The binder covers a surface of a PepSY domain-containing protein from Photobacterium that runs from a helix across neighboring β-strands and their loops. Charged side chains, many of them basic, are interspersed here with a few aromatic and aliphatic ones.

Target sequence: MPVPTSVFVTAFLTVMAASTHSDYSCSTQPEETWVPMDQAREHLIQRGYHIRSFRKTRSNCYKLYGFNQEGKKVDVYFNPVDLSKVKERKNG

The binder is an antibody Fv with this starting sequence: VH: QVQLQESGAEVMKPGASVKISCKATGYTFTDYSMEWMKQRPGGGLEYIGEINPFSGKTYYNEKFKGKATFTADTSSNTAYMQLSSLTSEDSAVYYCARMDEYLAYWGQGTTLTVSS VL: DIELTQSPATLSVTPGDSVSLSCRASQSVSNFLHWYQQKSHEPPRLLIKYASTLMSGIPSRFSGSGSGTDFTLSINSVETEDFGMYFCGQDLNLPITFGGGTKLEIK

The two are predicted to dock like this:
């Protein structure tokens, strides 16, 4: 089945714009489905993190700044629904 | 906006103890660790340590273990530092500061004078 | 503990001069080196985070460079409001440590 040229061009431009100006997002799920912040903190402390800050981001992430179990600095973004790592910056 | 208000200046005798407070406003107190610094005359800054107000966990610079004790009261959004067994070496300005990835927000400082 | 050594201890300059302040770490701190300004009877003010990123509201005449062990704070065309103490601080490792400072004073 042929796909209309306008659909491909629109989709390509949308992908191009998303790629250059993308809204980074950890979750598309509504906030009522997220692990509550205090439970998330407790879970991450049990995982061995030393937390210096922990907050919600405008990109629907939980962001942790602190130290991991090995004592190395970490800057980690978590999916707030399941606390899976989405991104980790290794600048230290 | 984020504001850290420290308690007023203290004049103490050697051997006494003092408790300095740092009241936080303008942010969620339990989201960030609170750091403590000492600055003696001559300008040198020393890191004393930190407290996480959510967990109550502390870290003390080895130099200040036994000297400084941190607590936090989440009902009043206030961090505390107690200094014990004061000597003239404890005379300094003491700062609290909020940690995120960097120390952008500092209290106004508490001047402690220990003299006989 | 990571030692930070600042030089010179004092810079005496005329407004309009350009200056560079040095901070050297005893071991690599990567880019976890921050610059502070402190005026008399005030708390420190964060100027530059992560070696080179200006904080919001800091004039563009301030800049920072370096990584690892050697860092520089530069002030292009010093203004009268810039006189005071400058120090570096690292937070890669605990304990956090600070340099001894550089006093920028009017000639």
């Amino acid at each position: 089945m042929p796909v209309p040229t306008s659909v491909f061009v629109t989709a390509f431009l949308t992908v191009m714009a998303a790629s250059t100006h993308s809204d980074y997002s950890c979750s598309t799920q509504p906030e009522e489905t997220w692990v509550p912040m205090d439970q998330a903190r407790e879970h991450l402390i049990q995982r061995g993190y030393h937390i210096r800050s922990f907050r919600k981001t405008r990109s629907n992430c939980y962001k942790l700044y602190g130290f991991n179990q090995e004592g190395k600095k970490v800057d980690v973004y978590f999916n707030p629904v399941d606390l899976s790592k989405v991104k980790e910056r290794k600048n230290g | 906006q984020v504001q850290l208000q420290e308690s007023g200046a203290e004049v103490m005798k050697p051997g006494a103890s003092v408790k300095i407070s740092c009241k936080a406003t303008g942010y969620t107190f339990t989201d960030y660790s609170m750091e403590w610094m000492k600055q003696r005359p001559g300008g040198g800054l020393e890191y004393i340590g930190e407290i996480n107000p959510f967990s109550g966990k502390t870290y003390y610079n080895e130099k200040f273990k036994g000297k400084a004790t941190f607590t936090a009261d989440t009902s009043s959004n206030t961090a505390y530092m107690q200094l014990s067994s004061l000597t003239s070496e404890d005379s300094a300005v003491y700062y609290c500061a909020r940690m995120d990835e960097y120390l952008a927000y500092w209290g106004q400082g508490t001047t402690l004078t220990v003299s006989s | 503990d990571i030692e930070l050594t600042q030089s010179p201890a004092t810079l005496s300059v005329t407004p309009g001069d350009s200056v560079s302040l040095s901070c050297r770490a005893s071991q690599s701190v990567s880019n976890f080196l921050h610059w502070y300004q402190q005026k008399s009877h005030e708390p420190p003010r964060l100027l530059i985070k992560y070696a080179s990123t200006l904080m919001s509201g800091i004039p563009s005449r301030f800049s920072g460079s370096g990584s690892g062990t050697d860092f520089t704070l530069s002030i292009n065309s010093v203004e009268t409001e810039d006189f005071g103490m400058y120090f570096c601080g690292q937070d890669l490792n605990l304990p956090i440590t600070f340099g001894g400072g550089t006093k920028l004073e009017i000639k």

H: and L: mark heavy- and light-chain residues, numbered sequentially along each chain; unprefixed residues belong to the target. Each step mutates the parent sequence, the best design so far, and is compared with it. All structures and binding effects are computed, and only experiment could confirm them.

## Step 1: Charge in CDR-H3

The H:Glu101→Lys variant is predicted to underperform the parent sequence. The glutamate forms a salt bridge with Lys63 and lies against Tyr65, though it is also near the like-charged Asp75. The variant cannot be placed reliably on the target, but lysine would plausibly exchange attraction to Lys63 for repulsion. The mutation is dropped.

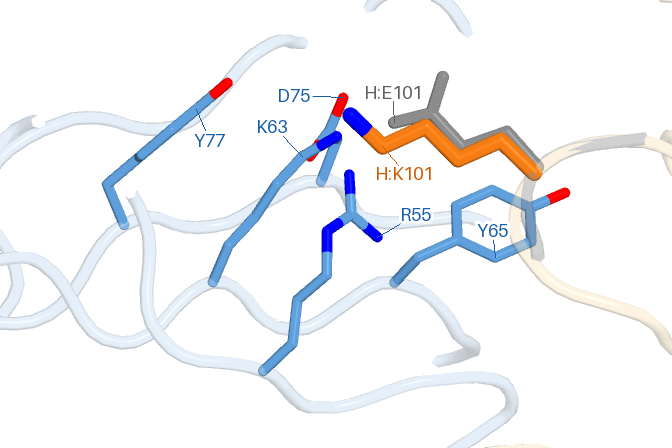
H:Glu101→Lys is overlaid on the parent's pose near Lys63, Tyr65 and Asp75, with the old side chain gray, the new one orange and target residues blue. In every panel, a dashed line is a polar contact in that particular model; the text follows the consensus of the predictions, so the two can differ.

## Step 2: CDR-H1 and CDR-H2

With H:Ser33→Glu/H:Phe54→Asn in place, the modelled binder plausibly binds worse. H:Ser33 sits against Arg52, with a hydrogen bond between their backbones, while H:Phe54 covers Asp38, Arg41, Glu42 and Ile45 on the helix. Glutamate may crowd the former site, and asparagine offers little nonpolar surface to the latter. No dependable complex emerges to distinguish these explanations, and neither mutation is kept.

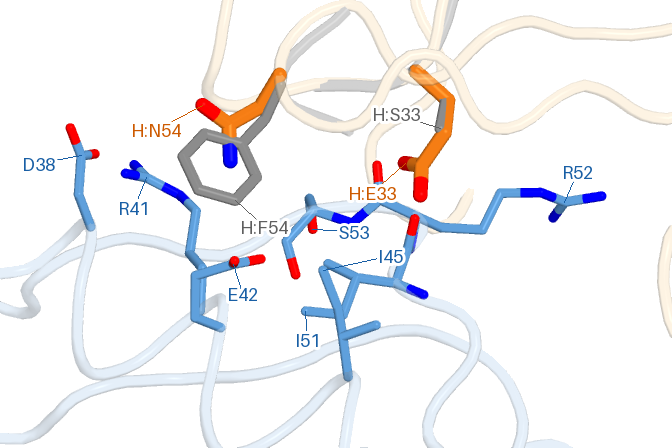
H:Ser33→Glu/H:Phe54→Asn is overlaid on the parent's pose beside Arg52 and helix residues Asp38, Arg41, Glu42 and Ile45.

## Step 3: CDR-H2, CDR-H3 and CDR-L3

For H:Phe54→Met/H:Glu101→Asp/L:Leu92→Phe/L:Leu94→Ala, the prediction is that binding worsens. The set removes the ring on the helix, shortens the acid reaching Lys63, enlarges the residue against Lys73 and Gly92, and trims the one against Phe67. Even chemically similar replacements can spoil a fit, but the variant's position is uncertain and no single cause can be assigned. The parent sequence stands.

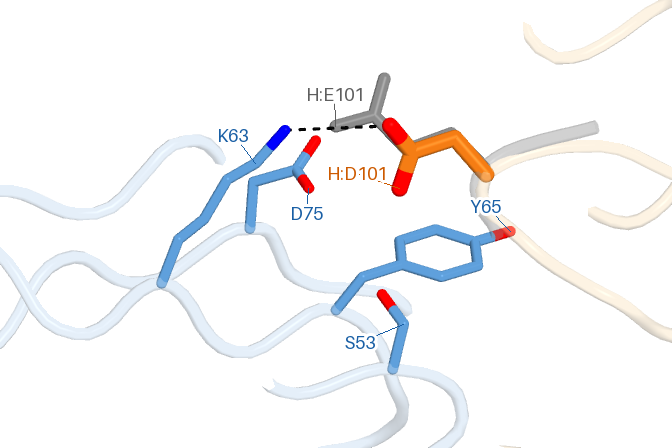
H:Glu101→Asp is shown with Ser53, Lys63, Tyr65 and Asp75.

## Step 4: Charge in CDR-L1

The likely effect of L:Phe32→Arg is weaker predicted binding. Phenylalanine rests on Lys73 and Asn91, and an aromatic face is a good partner for a lysine side chain. Arginine would put a positive charge there instead, though the model settles on no arrangement that could confirm the repulsion. Phenylalanine stays.

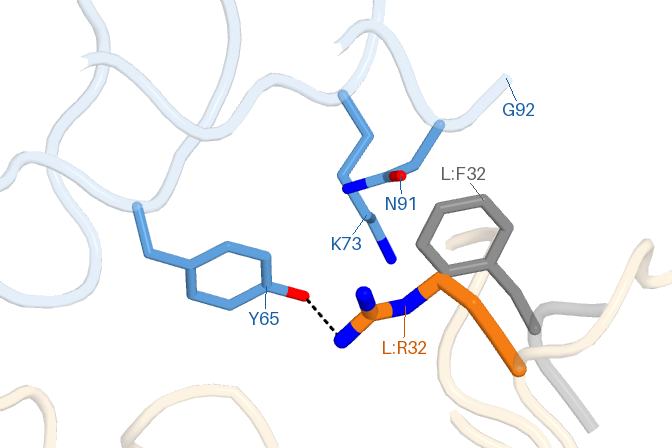
L:Phe32→Arg is shown with Tyr65, Lys73, Asn91 and Gly92.

## Step 5: CDR-H1 and CDR-L3

Here H:Asp31→Asn/L:Asn93→Gly raises predicted binding greatly. At H:31, a salt bridge with Arg41 becomes a hydrogen bond; the backbone bond to the target's Phe54 persists, and the asparagine now also nestles against that residue. L:Asn93 has no lasting contact, and its replacement only grazes Phe67.

Closer packing at H:31 or added backbone freedom in CDR-L3 could contribute, but the modest contact changes do not explain so large a gain, and the two mutations are not separated. Both enter the parent sequence.

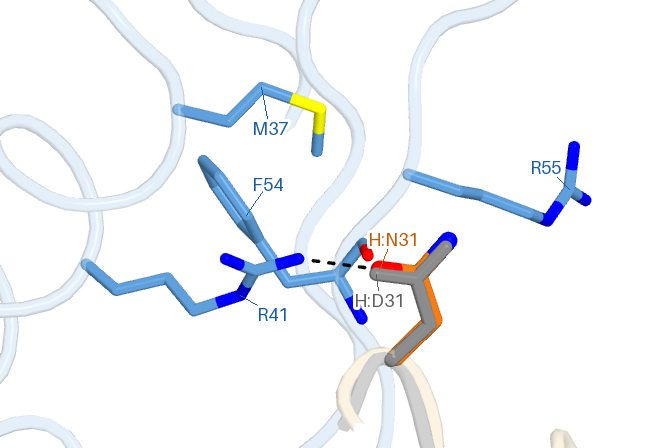
H:Asp31→Asn is shown with the target's Met37, Arg41, Phe54 and Arg55.

## Step 6: CDR-H3, CDR-L1 and CDR-L2

In silico, H:Ala104→Glu/L:Phe32→Tyr/L:Thr53→Ser/L:Leu54→Ser should raise affinity. Only L:32 is in sustained contact with the target, before or after. Tyrosine preserves the ring's contacts with Lys73 and Asn91 and extends to Tyr65. That makes it a plausible contributor, although this step alone cannot exclude indirect effects of the others. All four mutations are carried forward.

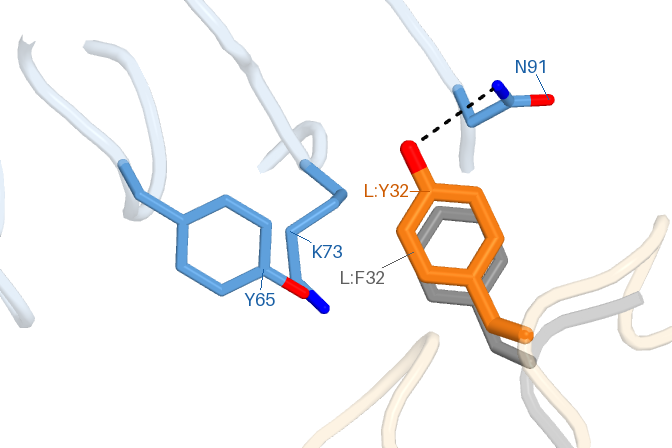
L:Phe32→Tyr is shown with Tyr65, Lys73 and Asn91.

## Step 7: An acid in CDR-H1

The H:Glu35→Ser variant roughly matches the parent sequence in predicted binding. It gives up a salt bridge to Arg52, along with hydrogen bonds from H:Ser33 to the Arg52 backbone and from H:Glu50 to His50, while H:Lys57 comes to lie against His50. Arg52 has other acidic partners in H:Glu50 and L:Asp91, which may make this bridge dispensable. With no clear gain, glutamate is retained.

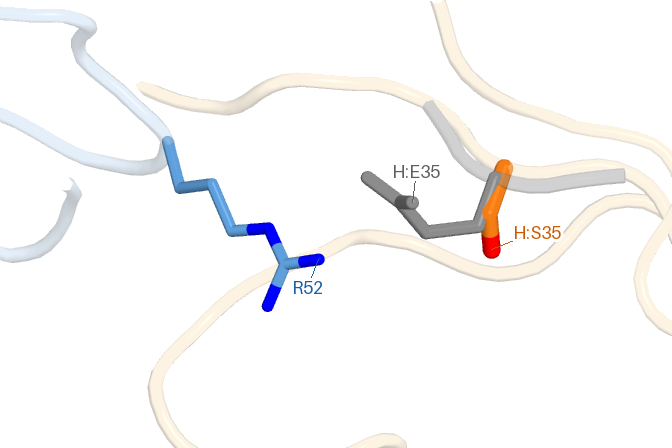
H:Glu35→Ser is shown with Arg52.

## Step 8: A hydroxyl in CDR-L1

With L:Tyr32→Phe in place, binding is expected to be worse. The ring still meets Lys73 and Asn91 but no longer reaches Tyr65, and L:Asp91 loses its hydrogen bond to that residue. This reversion isolates one mutation from step 6 and shows that tyrosine contributes to the prediction, perhaps because its hydroxyl helps organize the contacts around Tyr65. Tyrosine remains.

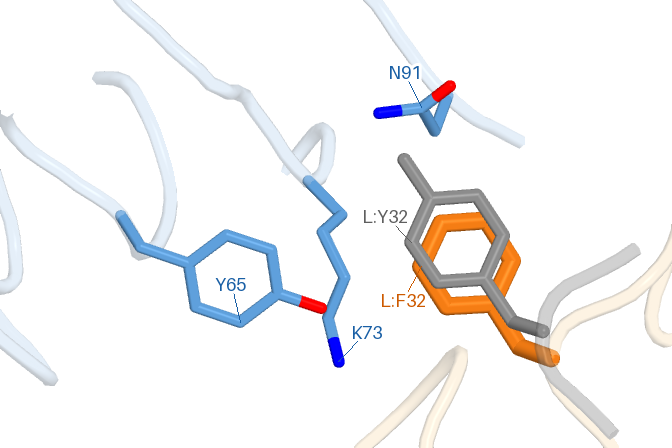
L:Tyr32→Phe is shown with Tyr65, Lys73 and Asn91.

## Step 9: An acid in CDR-L3

The computed consequence of L:Asp91→Tyr is that binding worsens. Aspartate forms salt bridges with both Arg52 and Lys73, hydrogen-bonds to Tyr65, and bonds through its backbone to Lys73. Tyrosine offers only a backbone hydrogen bond to Arg52. L:Tyr32 also loses touch with Tyr65, and new packing by H:Met99 on Tyr65 and L:Leu92 on Lys73 evidently does not compensate. A compact acid seems suited to this spot between positive charges, and it is kept.

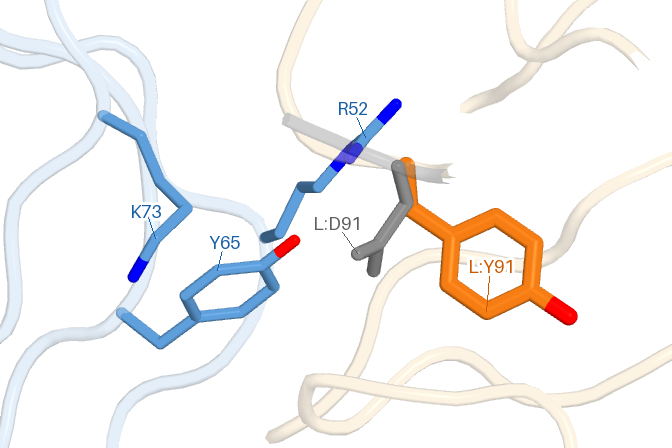
L:Asp91→Tyr is shown with Arg52, Tyr65 and Lys73.

## Step 10: The ring in CDR-H2

The expected effect of H:Phe54→Leu is that binding gets much weaker. Phenylalanine spreads over Ile45 and the side chains of Asp38, Arg41 and Glu42, whereas the leucine variant finds no trustworthy placement. Since leucine is also hydrophobic, the size and flat shape of the phenyl ring probably matter on this helix. The mutation is discarded.

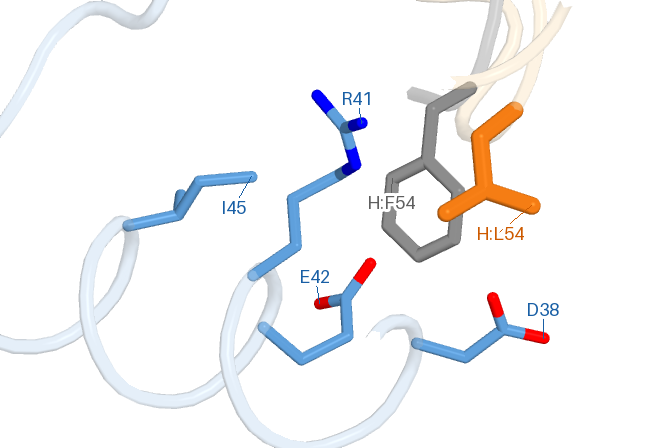
H:Phe54→Leu is shown with Asp38, Arg41, Glu42 and Ile45.

## Step 11: Side-chain size in CDR-H1

Here H:Ser33→Gly raises predicted binding. Glycine preserves the backbone-to-backbone hydrogen bond with Arg52 but gives up serine's packing and additional hydrogen bond there. Nearby, H:Met99 gains contact with Tyr65, while H:Tyr32 leaves Ser53. Removing the side chain may let the loop settle more comfortably against the strand, though the contacts alone do not establish this. Glycine joins the parent sequence.

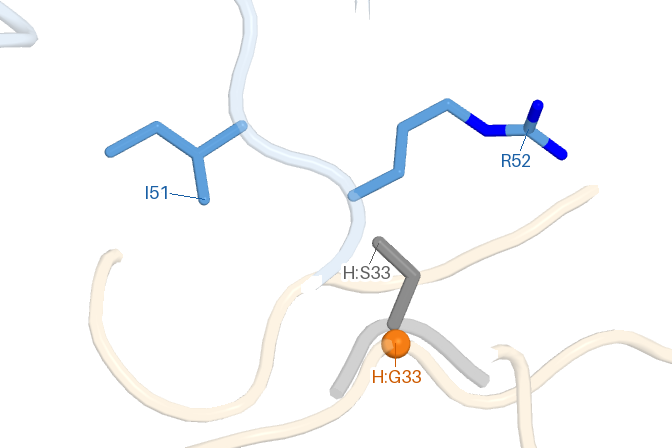
H:Ser33→Gly is shown with Ile51 and Arg52.

## Step 12: Across the heavy-chain loops

In silico, H:Asn31→Ser/H:Phe54→Trp/H:Met99→Arg/H:Glu101→Gly should lower affinity sharply. The set shortens the partner of Arg41, enlarges the ring on the helix, and puts a positive charge where methionine meets Arg52 and Tyr65. It also removes the side chain that now bridges Arg55 and Lys63. Any of these could hurt, and the modelled complex is too uncertain to say which does. None is adopted.

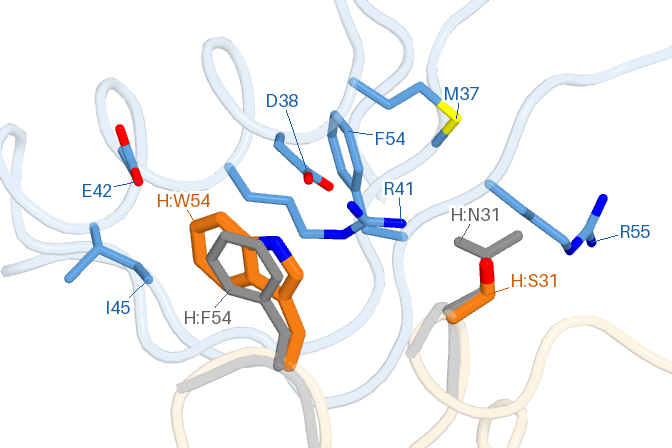
H:Phe54→Trp/H:Asn31→Ser is overlaid on the parent's pose near the target's Asp38, Arg41, Glu42, Ile45 and Phe54.

## Step 13: Loops of both chains

The H:Tyr32→Phe/H:Ser55→Gly/L:Tyr32→His/L:Gly93→Arg variant falls far below the parent sequence in predicted binding. The H:32 ring shifts from Arg55 to Ser53, and H:55 loses a glancing contact with Ile45. L:Tyr32 has by now added contact with Arg89 and a hydrogen bond to Asn91; histidine loses these and the Tyr65 contact, though it stays against Asn91 and hydrogen-bonds to Lys73. L:Arg93 lands beside the like-charged Lys72.

Elsewhere, H:Tyr47 gains a hydrogen bond to Arg52, H:Glu50 loses one to His50, and H:Met99 trades Tyr65 for Phe67. The smaller L:32 ring and the charge repulsion are plausible causes, but neither is isolated. The set is dropped.

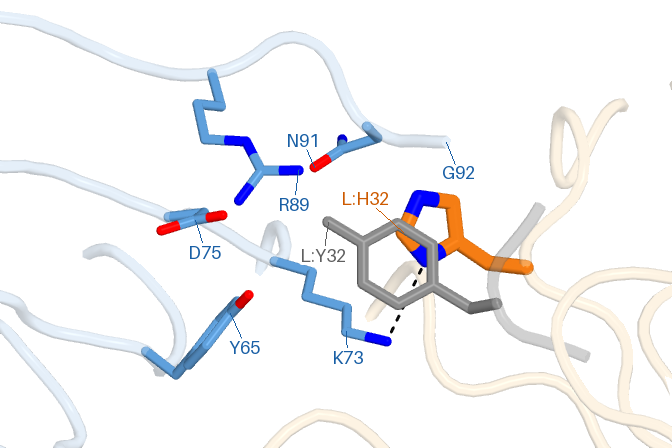
L:Tyr32→His is shown with Tyr65, Lys73, Asp75, Arg89 and Asn91.

## Step 14: CDR-H1, CDR-H2 and CDR-L3

With H:Asn31→Glu/H:Tyr32→Phe/H:Phe54→Arg/L:Leu92→Ile in place, the modelled binder plausibly binds far worse. Charges replace both the amide at Arg41 and the ring on the helix, while subtler changes affect the residues lying against Arg55 and against Lys73 and Asn91. No credible binding geometry results. Losing H:Phe54 may be enough, given step 10, but the others could contribute. The parent sequence is unchanged.

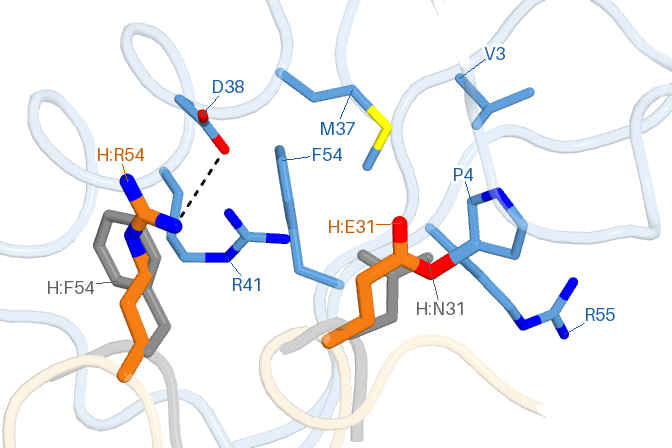
H:Asn31→Glu/H:Phe54→Arg is shown with the target's Met37, Asp38, Arg41, Phe54 and Arg55.

## Step 15: The CDR-L3 backbone

For L:Leu92→Pro, predicted binding worsens greatly. Leucine lies against Lys73 and Asn91, whereas proline only brushes Lys73 and Phe67. The heavy chain is affected too: H:Tyr32 regains Ser53, but H:Glu50 packs less on Arg52, H:Phe54 loses Ile45, and H:Glu101 loses its salt bridge to Arg55. Proline's constrained backbone may reshape the loop and shift the whole Fv. Leucine stays.

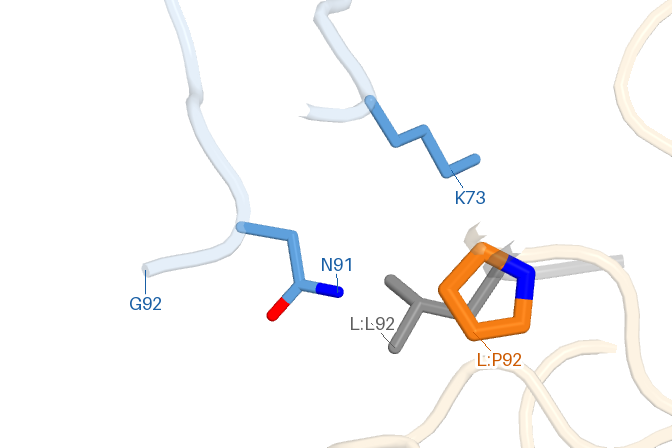
L:Leu92→Pro is shown with Lys73, Asn91 and Gly92.

## Step 16: An amide in CDR-H3

The likely effect of H:Glu101→Asn is stronger predicted binding. Glutamate forms salt bridges with Arg55 and Lys63 and a backbone hydrogen bond to Tyr65, at the cost of approaching Asp75. Asparagine surrenders these bonds but stays against Tyr65 and hydrogen-bonds to both Lys63 and Asp75. An amide both donates and accepts hydrogen bonds, so it may suit these oppositely charged neighbors better than either glutamate or the lysine of step 1. The mutation is kept.

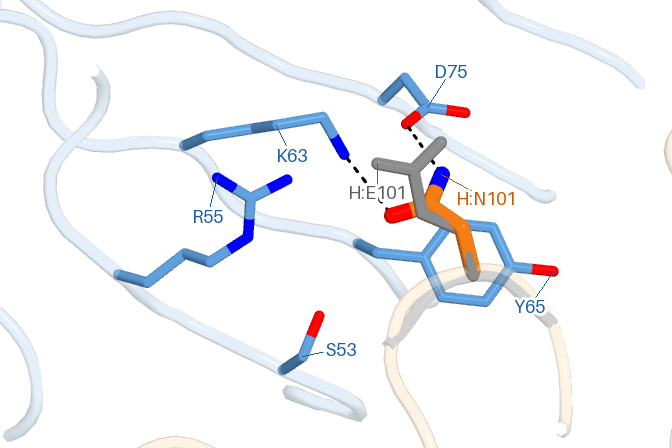
H:Glu101→Asn is shown with Arg55, Lys63, Tyr65 and Asp75.

## What the target asks of a binder

The best design is that of step 16, with a confidently modelled interface and far better predicted binding than the start. It carries H:Asp31→Asn/H:Ser33→Gly/H:Glu101→Asn/H:Ala104→Glu and L:Phe32→Tyr/L:Thr53→Ser/L:Leu54→Ser/L:Asn93→Gly.

Final sequence: VH: QVQLQESGAEVMKPGASVKISCKATGYTFTNYGMEWMKQRPGGGLEYIGEINPFSGKTYYNEKFKGKATFTADTSSNTAYMQLSSLTSEDSAVYYCARMDNYLEYWGQGTTLTVSS VL: DIELTQSPATLSVTPGDSVSLSCRASQSVSNYLHWYQQKSHEPPRLLIKYASSSMSGIPSRFSGSGSGTDFTLSINSVETEDFGMYFCGQDLGLPITFGGGTKLEIK

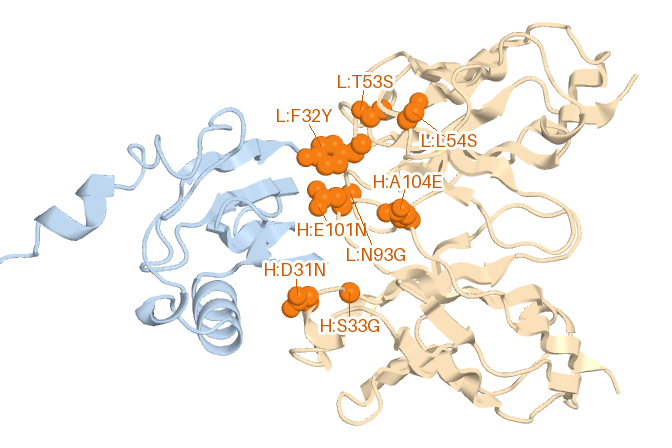
The final complex is shown with the target pale blue, the binder pale orange and the side chains that differ from the start as orange spheres.

The predictions favor phenylalanine at H:54 to cover the helix, and tyrosine at L:32, where it meets Tyr65, Lys73 and Arg89 and hydrogen-bonds to Asp75 and Asn91. They favor aspartate at L:91 between Arg52 and Lys73, leucine beside it at L:92, glycine at H:33 against the Arg52 backbone, and a neutral amide at H:101 between Lys63 and Asp75. H:Asn31 and L:Gly93 are supported as a pair. H:Glu50 and H:Asp100 supply salt bridges to Arg52 and Arg55 but are never varied, while the bridge from H:Glu35 appears optional.

The same predictions argue against positive charges at H:101 or L:32, proline at L:92, and replacing H:Phe54 or L:Asp91. On this surface, they favor an acid between basic residues, an amide where opposite charges meet, and well-fitted aromatic rings across the side chains.